Target, fucose mutarotase: MPLNGIPFIISPDLLHTLSSAGHGDEIVLADAHFPTSSVCRGGCKEIRADGCHNIPDLLDAILKLYPLDPYVPHPATVMRVVPNDPLLMSGQDPPIWQRYIEIIKKYYASDDVGHLDRFDFYDQARKSFAVVATGEVAQYGNIIIKKGIVKLES

Starting design, a 94-residue minibinder: NPQAELSRKAQSFLEWLAAKVEKAMQSDSPAARDKRAKARRKLLMMLKDRPEDLTPEMIERIASLLRQIDARDGRDGSESREAAEAARRYLRNQ

Folding the sequences together gives this model.
């Protein structure tokens, strides 16, 4: 059931997960290529969002209500492109990363993202609070976000 | 205590930023200028968006770093001075 002030793209299960994560916990927004079930075998929470085909829209919706950690070099991290990836032009960053940077800049003083090699990215994802499995088809669309402390408004 | 934790994280982050600025001040390269600009944006965020996490000592340290960056890169310093003054006012009113 939709609620006022909560973007429709955020399911009840996702909303519960976002609110349940502790300060400093990480959540992965995973593209369709990410092996979510295999990664979460070790205990991280698997959230299905197969009907979401656009991680940039999901990220934008999340950041309207979800605080990122302002005091780390990179509160958001993507997976480094593997050498000689045939799906990208030589030297090109995945186009979706610029979308992420633009969205994050709307809410935080950051103009880049962190990068992890594939094995380190998978290791970080296994330790995360949750992995949100989306239908995003872009290559290298996976992004890890780190929760900050929620401020109570006076 | 969440606020004390945020202040400690802010202090550690400021120390990290100060080290990055010090290193970037050694060069006029476009890469060093870009690193100074990135540090400047984070320092301004701390003053403008997060003054409650700062001590008076931190505010003065941030203001000093911003003055150094602005002078090094030939920027008008008015934005940095205004942000520092606003953060000082916030702290006085607490």
């Amino acid at each position: 059931m939709p609620l006022n002030g909560i973007p429709f793209i955020i399911s009840p299960d996702l909303l519960h997960t976002l609110s349940s994560a502790g300060h400093g916990d990480e959540i992965v927004l995973a593209d369709a290529h990410f092996p979510t079930s295999s990664v979460c075998r070790g205990g991280c929470k698997e959230i299905r969002a197969d009907g979401c085909h656009n991680i940039p829209d999901l990220l934008d919706a999340i950041l309207k209500l979800y605080p990122l950690d302002p005091y780390v070099p990179h509160p958001a991290t993507v997976m480094r492109v593997v050498p000689n990836d045939p799906l990208l032009m030589s030297g090109q960053d995945p186009p979706i990363w610029q979308r992420y940077i633009e969205i994050i800049k709307k809410y935080y003083a950051s103009d880049d993202v962190g990068h992890l090699d594939r094995f380190d990215f998978y290791d970080q994802a296994r330790k995360s609070f949750a992995v949100v499995a989306t239908g995003e088809v872009a290559q290298y669309g996976n992004i890890i976000i780190k929760k900050g402390i929620v401020k109570l408004e006076s | 205590n969440p606020q004390a934790e945020l202040s400690r994280k802010a202090q550690s982050f400021l120390e990290w930023l100060a080290a990055k600025v010090e290193k970037a001040m050694q060069s006029d390269s476009p890469a060093a200028r870009d690193k100074r600009a990135k540090a400047r944006r984070k320092l301004l965020m701390m003053l403008k968006d997060r003054p409650e996490d700062l001590t008076p000592e931190m505010i003065e340290r941030i203001a000093s770093l911003l003055r150094q960056i602005d002078a090094r890169d030939g920027r008008d310093g008015s934005e940095s001075r205004e942000a520092a003054e606003a953060a000082r006012r916030y702290l006085r009113n607490q």

The site is made mostly of target loops: D69 through P73, a stretch around A109 and D111, and I149 to K151. The binder meets it with its first two helices and the loop after the second. Structures and outcomes here are all computed, with each mutation's effect inferred from a predicted complex and never measured. Each variant is built on the best design so far, the incumbent, and compared with it.

The first variant combines R41Y, M45V and R50E. In helix 2, the binder's R41 forms a salt bridge with target D111, and M45 rests on target A109. Its loop residue R50 lies against target P70 and Y71, close to the like charge of K151. The variant comes out behind in the prediction. Y41 hydrogen-bonds to the backbone of target A109, V45 keeps the A109 contact, and E50 pairs with target K151. The new charge pair may not repay the lost bridge and packing, though the three effects cannot be separated.

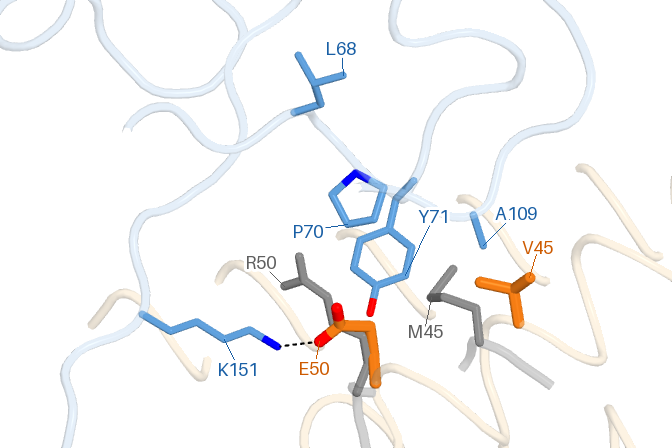
R50E and M45V near target P70, Y71, A109 and K151, with old side chains gray, new ones orange and target residues blue. In every panel, a dashed line is a polar contact in that particular model; a bond that most other predictions lack is treated as absent in the text.

Next come R41M, K42M and D53L. Besides the R41 bridge, these alter binder K42, which grazes target P73, A109 and S110, and binder D53, which hydrogen-bonds to and packs against target Y71. Predicted binding is far worse, and no reliable pose emerges. Exchanging three charges for hydrophobic groups plausibly sacrifices too many polar contacts.

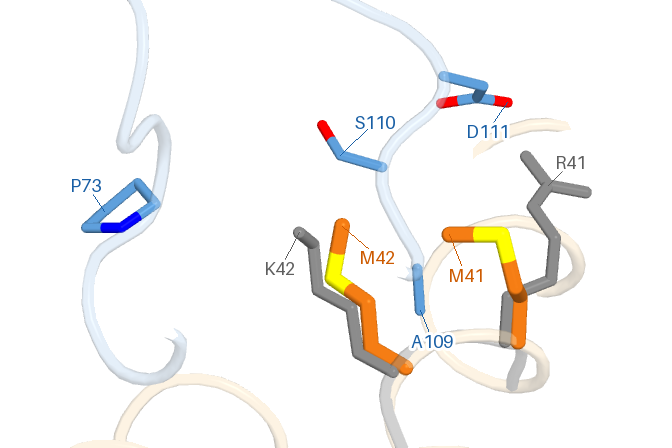
K42M and R41M on the incumbent's pose, beside target P73, A109, S110 and D111.

A10T changes a single helix 1 alanine that sits against target Y71. It is predicted to destabilize the complex severely, leaving the binder's placement uncertain. Threonine is larger, branched at its β-carbon and less suited to a helix, so it may crowd a spot where a methyl group fits.

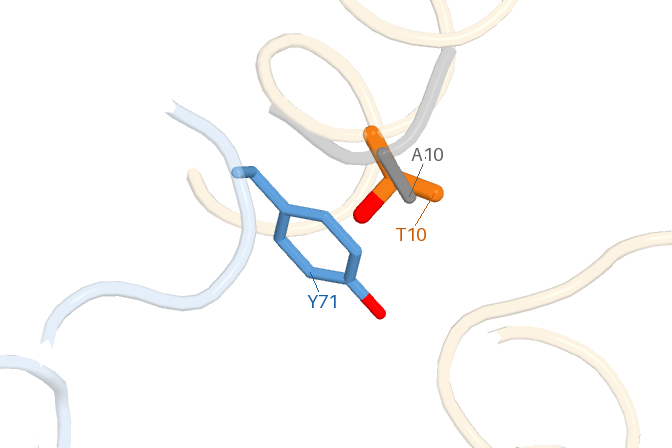
A10T overlaid on the incumbent's pose, next to target Y71.

K42R lengthens the helix 2 side chain that only brushes target P73, A109 and S110. Predicted affinity is essentially unchanged. The arginine donates hydrogen bonds to the target's backbone at P70, V72 and P73, and also bonds to target Y108. Meanwhile binder R50 loses its packing on target P70 and Y71, which may cancel the gain. The starting design remains the incumbent.

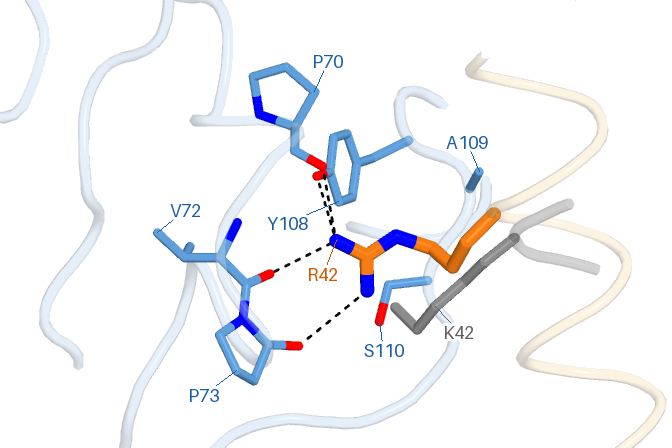
K42R among target P70, V72, P73, Y108, A109 and S110.

F13L, K42H and R50F are tried together. The binder's F13, in helix 1, covers target Y71 and V72, while K42 touches the target lightly and R50 lies on its P70 and Y71. This variant falls far behind in the prediction, with no trustworthy contacts to read. Loss of the F13 ring is one candidate cause.

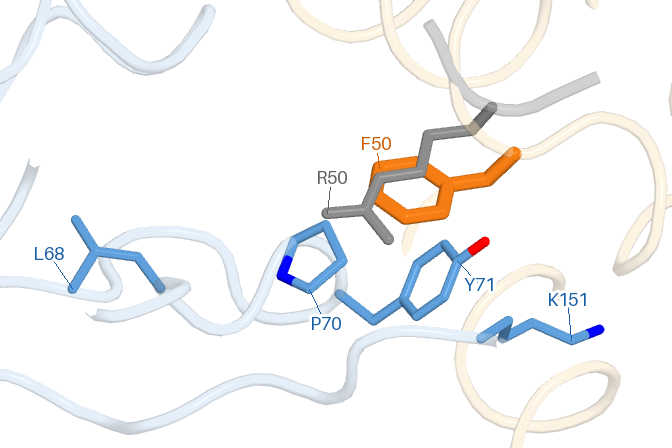
R50F near target P70, Y71 and K151.

F13L appears again with E5D and R50S, which shorten the binder side chains lying on target I149 and on target P70 and Y71, respectively. Affinity is expected to drop sharply, and the model finds no convincing arrangement. All three replacements are smaller and probably leave less surface to bury.

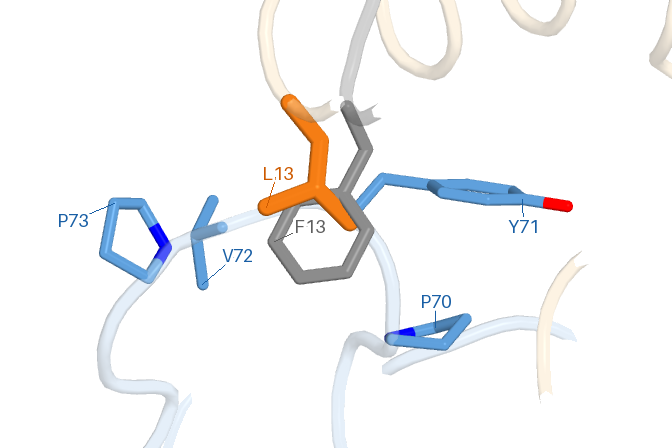
F13L beside target P70, Y71, V72 and P73.

R50E, E52D and D53G rework the binder's loop, where R50 and D53 contact target Y71 and E52 forms a salt bridge with target K151. The variant is predicted to bind much worse. Without a dependable pose, the loss cannot be traced to any one mutation.

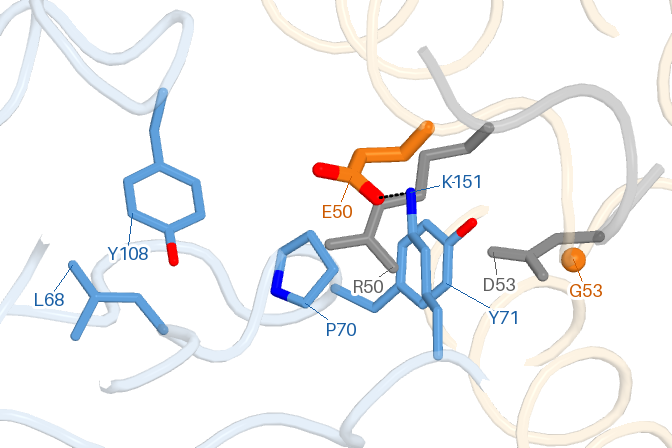
R50E and D53G near target P70, Y71 and K151.

D53M alone replaces the loop aspartate that hydrogen-bonds to target Y71. It is predicted to destabilize the complex greatly, and the docking becomes uncertain. Methionine may be too bulky so near the tyrosine, and it offers no comparable hydrogen bond.

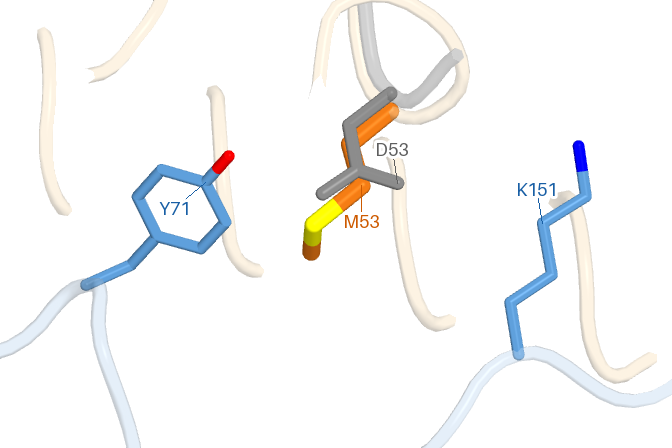
D53M with target Y71 and K151.

Another variant joins K9E, K42R and R50Y. The binder's K9, in helix 1, forms a salt bridge with target D69 and leans on Y71. Binder K42 makes only glancing contact, and R50 packs on target P70 and Y71 near K151. The combination is expected to enhance affinity and becomes the incumbent. E9 hydrogen-bonds to target H23 while still touching Y71, R42 bonds to the target backbone at P70, V72 and P73, and Y50 packs on target P70, Y71 and K151. A neutral ring plausibly keeps the packing without repelling the lysine. Since K42R alone made little difference, the gain seems to need at least one of its companions.

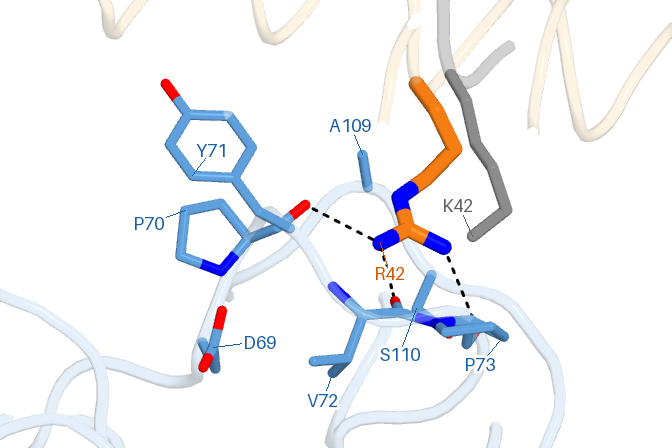
K42R facing target P70, V72, P73 and A109.

On this background, F13I, R41Y and Y50W alter the ring over target Y71 and V72, the bridge to target D111, and the tyrosine against target P70, Y71 and K151. The variant lands far behind in the prediction and has no credible pose. Isoleucine cannot mimic a flat ring and tryptophan may be oversized, but neither change is tested alone.

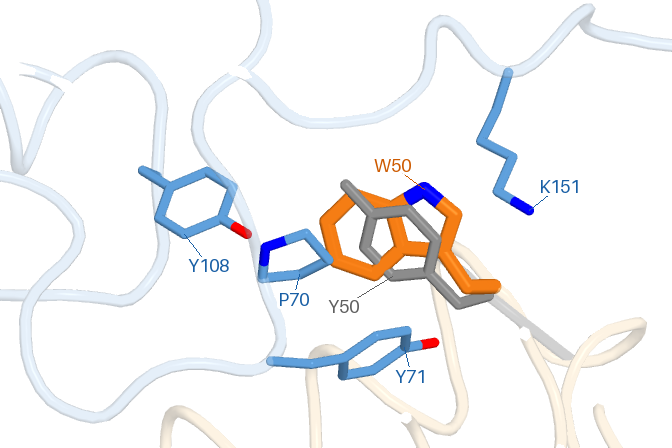
Y50W placed on the incumbent's pose, near target P70, Y71 and K151.

E9A, F13K and E52P replace the binder residues that bond to target H23, cover target Y71 and V72, and pair with target K151. A large reduction in affinity is expected, with no well-defined complex. Two polar contacts are given up, and a charge is probably unwelcome on the nonpolar patch.

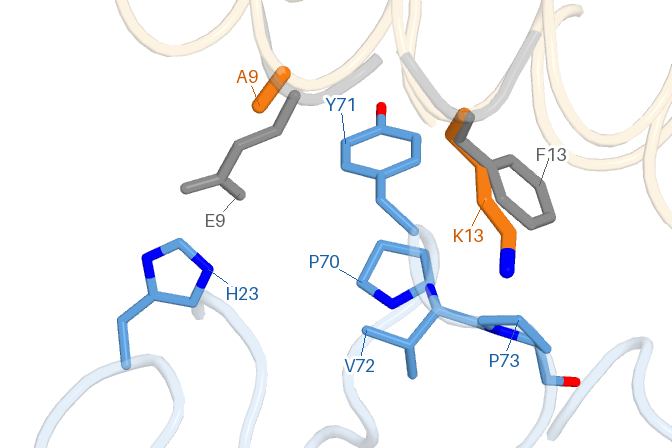
F13K and E9A on the incumbent's pose, by target H23, Y71, V72 and P73.

D53G now appears by itself. In the incumbent, binder D53 packs on and hydrogen-bonds to target Y71 and also forms a salt bridge with target K151. The variant is predicted to bind better and takes over as incumbent. G53 hydrogen-bonds to target Y71 through its own backbone. Binder L6 gains contact with target Y71, F13 with P73, and D49 with K151, although R42 loses its bond to target P70. Removing the side chain may let the loop settle closer, consistent with the setback from methionine. The earlier variant containing D53G had a different background and two other loop mutations, so context evidently matters.

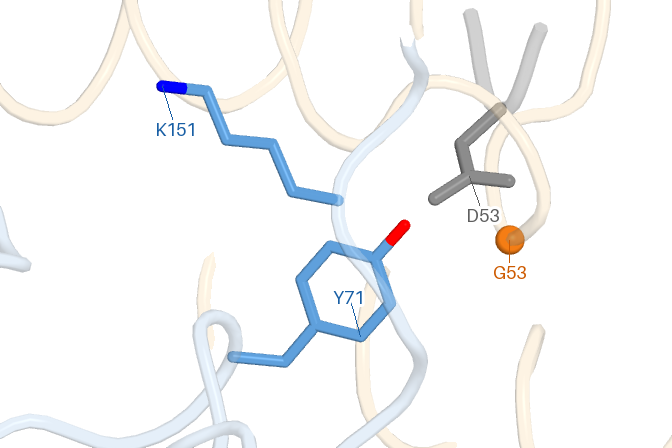
D53G with target Y71 and K151.

R42F, M46Y and Y50W bring in larger aromatic groups. Binder R42 bonds to the backbone of target V72 and P73, M46 touches target Y71, and Y50 now spans target P70, Y71 and I149 to K151. Predicted binding is much weaker, and the pose is unresolved. Phenylalanine cannot supply arginine's hydrogen bonds, and the added bulk may overfill the interface.

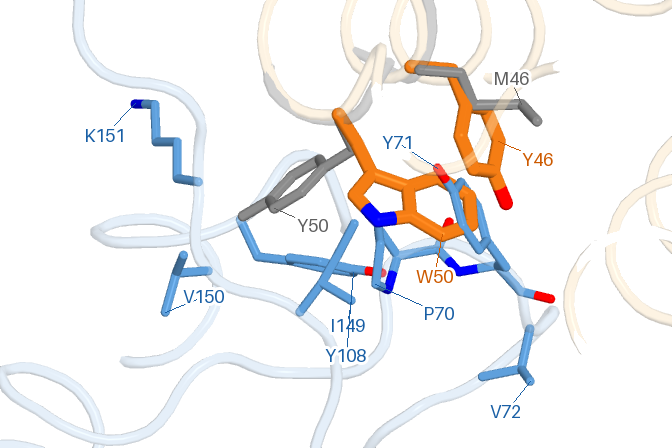
Y50W and M46Y on the incumbent's pose, near target P70, Y71 and I149 to K151.

L6I, E9H and F13V change three helix 1 residues that all touch target Y71. Binder L6 also reaches target H23 and I149, E9 bonds to target H23, and F13 covers target V72 and P73. The set is predicted to be strongly destabilizing and yields no reliable structure. Two β-branched replacements may disturb both the helix and its fit around the tyrosine.

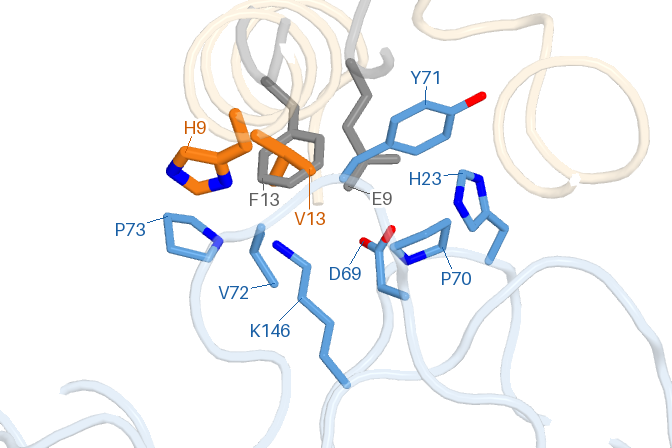
F13V and E9H near target H23, D69, Y71, V72 and P73.

L54M changes a binder loop residue that only skims target Y71. It comes out behind in the prediction. M54 makes no persistent target contact. Binder R42 regains its bond to target P70, but Y50 leaves target V150 and G53 loses its hydrogen bond to target Y71. The leucine may therefore help indirectly, by holding the loop in shape.

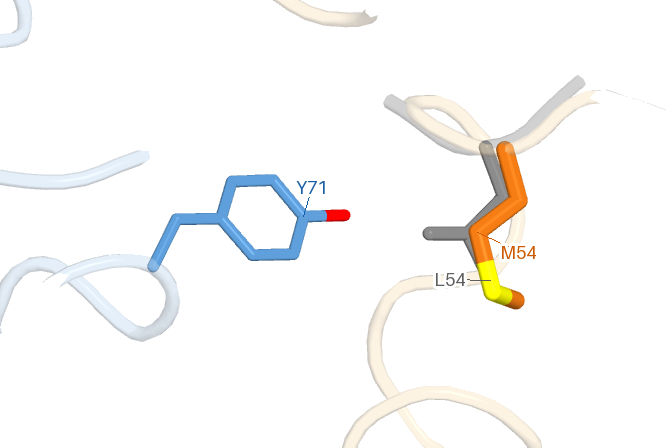
L54M beside target Y71.

The best design carries K9E, K42R, R50Y and D53G. It has a confidently modelled interface and is predicted to bind far better than the start.

Final design: NPQAELSREAQSFLEWLAAKVEKAMQSDSPAARDKRAKARRRLLMMLKDYPEGLTPEMIERIASLLRQIDARDGRDGSESREAAEAARRYLRNQ

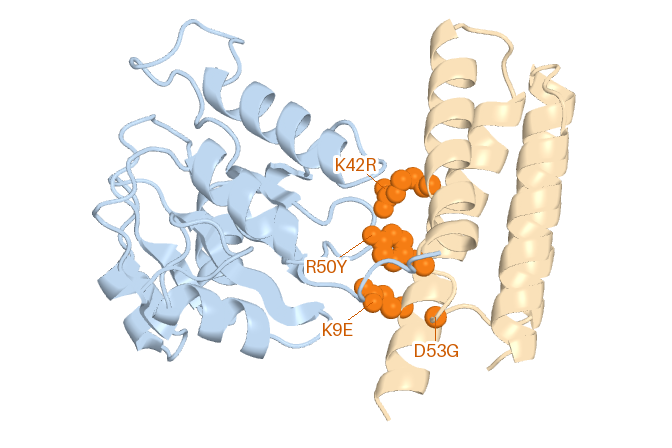
The final complex, with the target pale blue, the binder pale orange and the mutated side chains as orange spheres.

The predictions favor a binder that closely surrounds target Y71, using L6, E9, a small A10 and an aromatic F13 from helix 1, M46 from helix 2, and Y50 and G53 from the loop. Every variant replacing F13 fell far behind, though always alongside other mutations. Glycine at 53 is favored in the improved background, supported by leucine at 54. Around this center, the preferred design has E9 bonding to target H23, R42 donating hydrogen bonds to the backbone of target V72 and P73, and positive K38 and R41 facing target D111. The predictions argue against added bulk at binder positions 10 and 53 and, less directly, against tryptophan at 50, loss of the ring at 13 and loss of the charge at 41.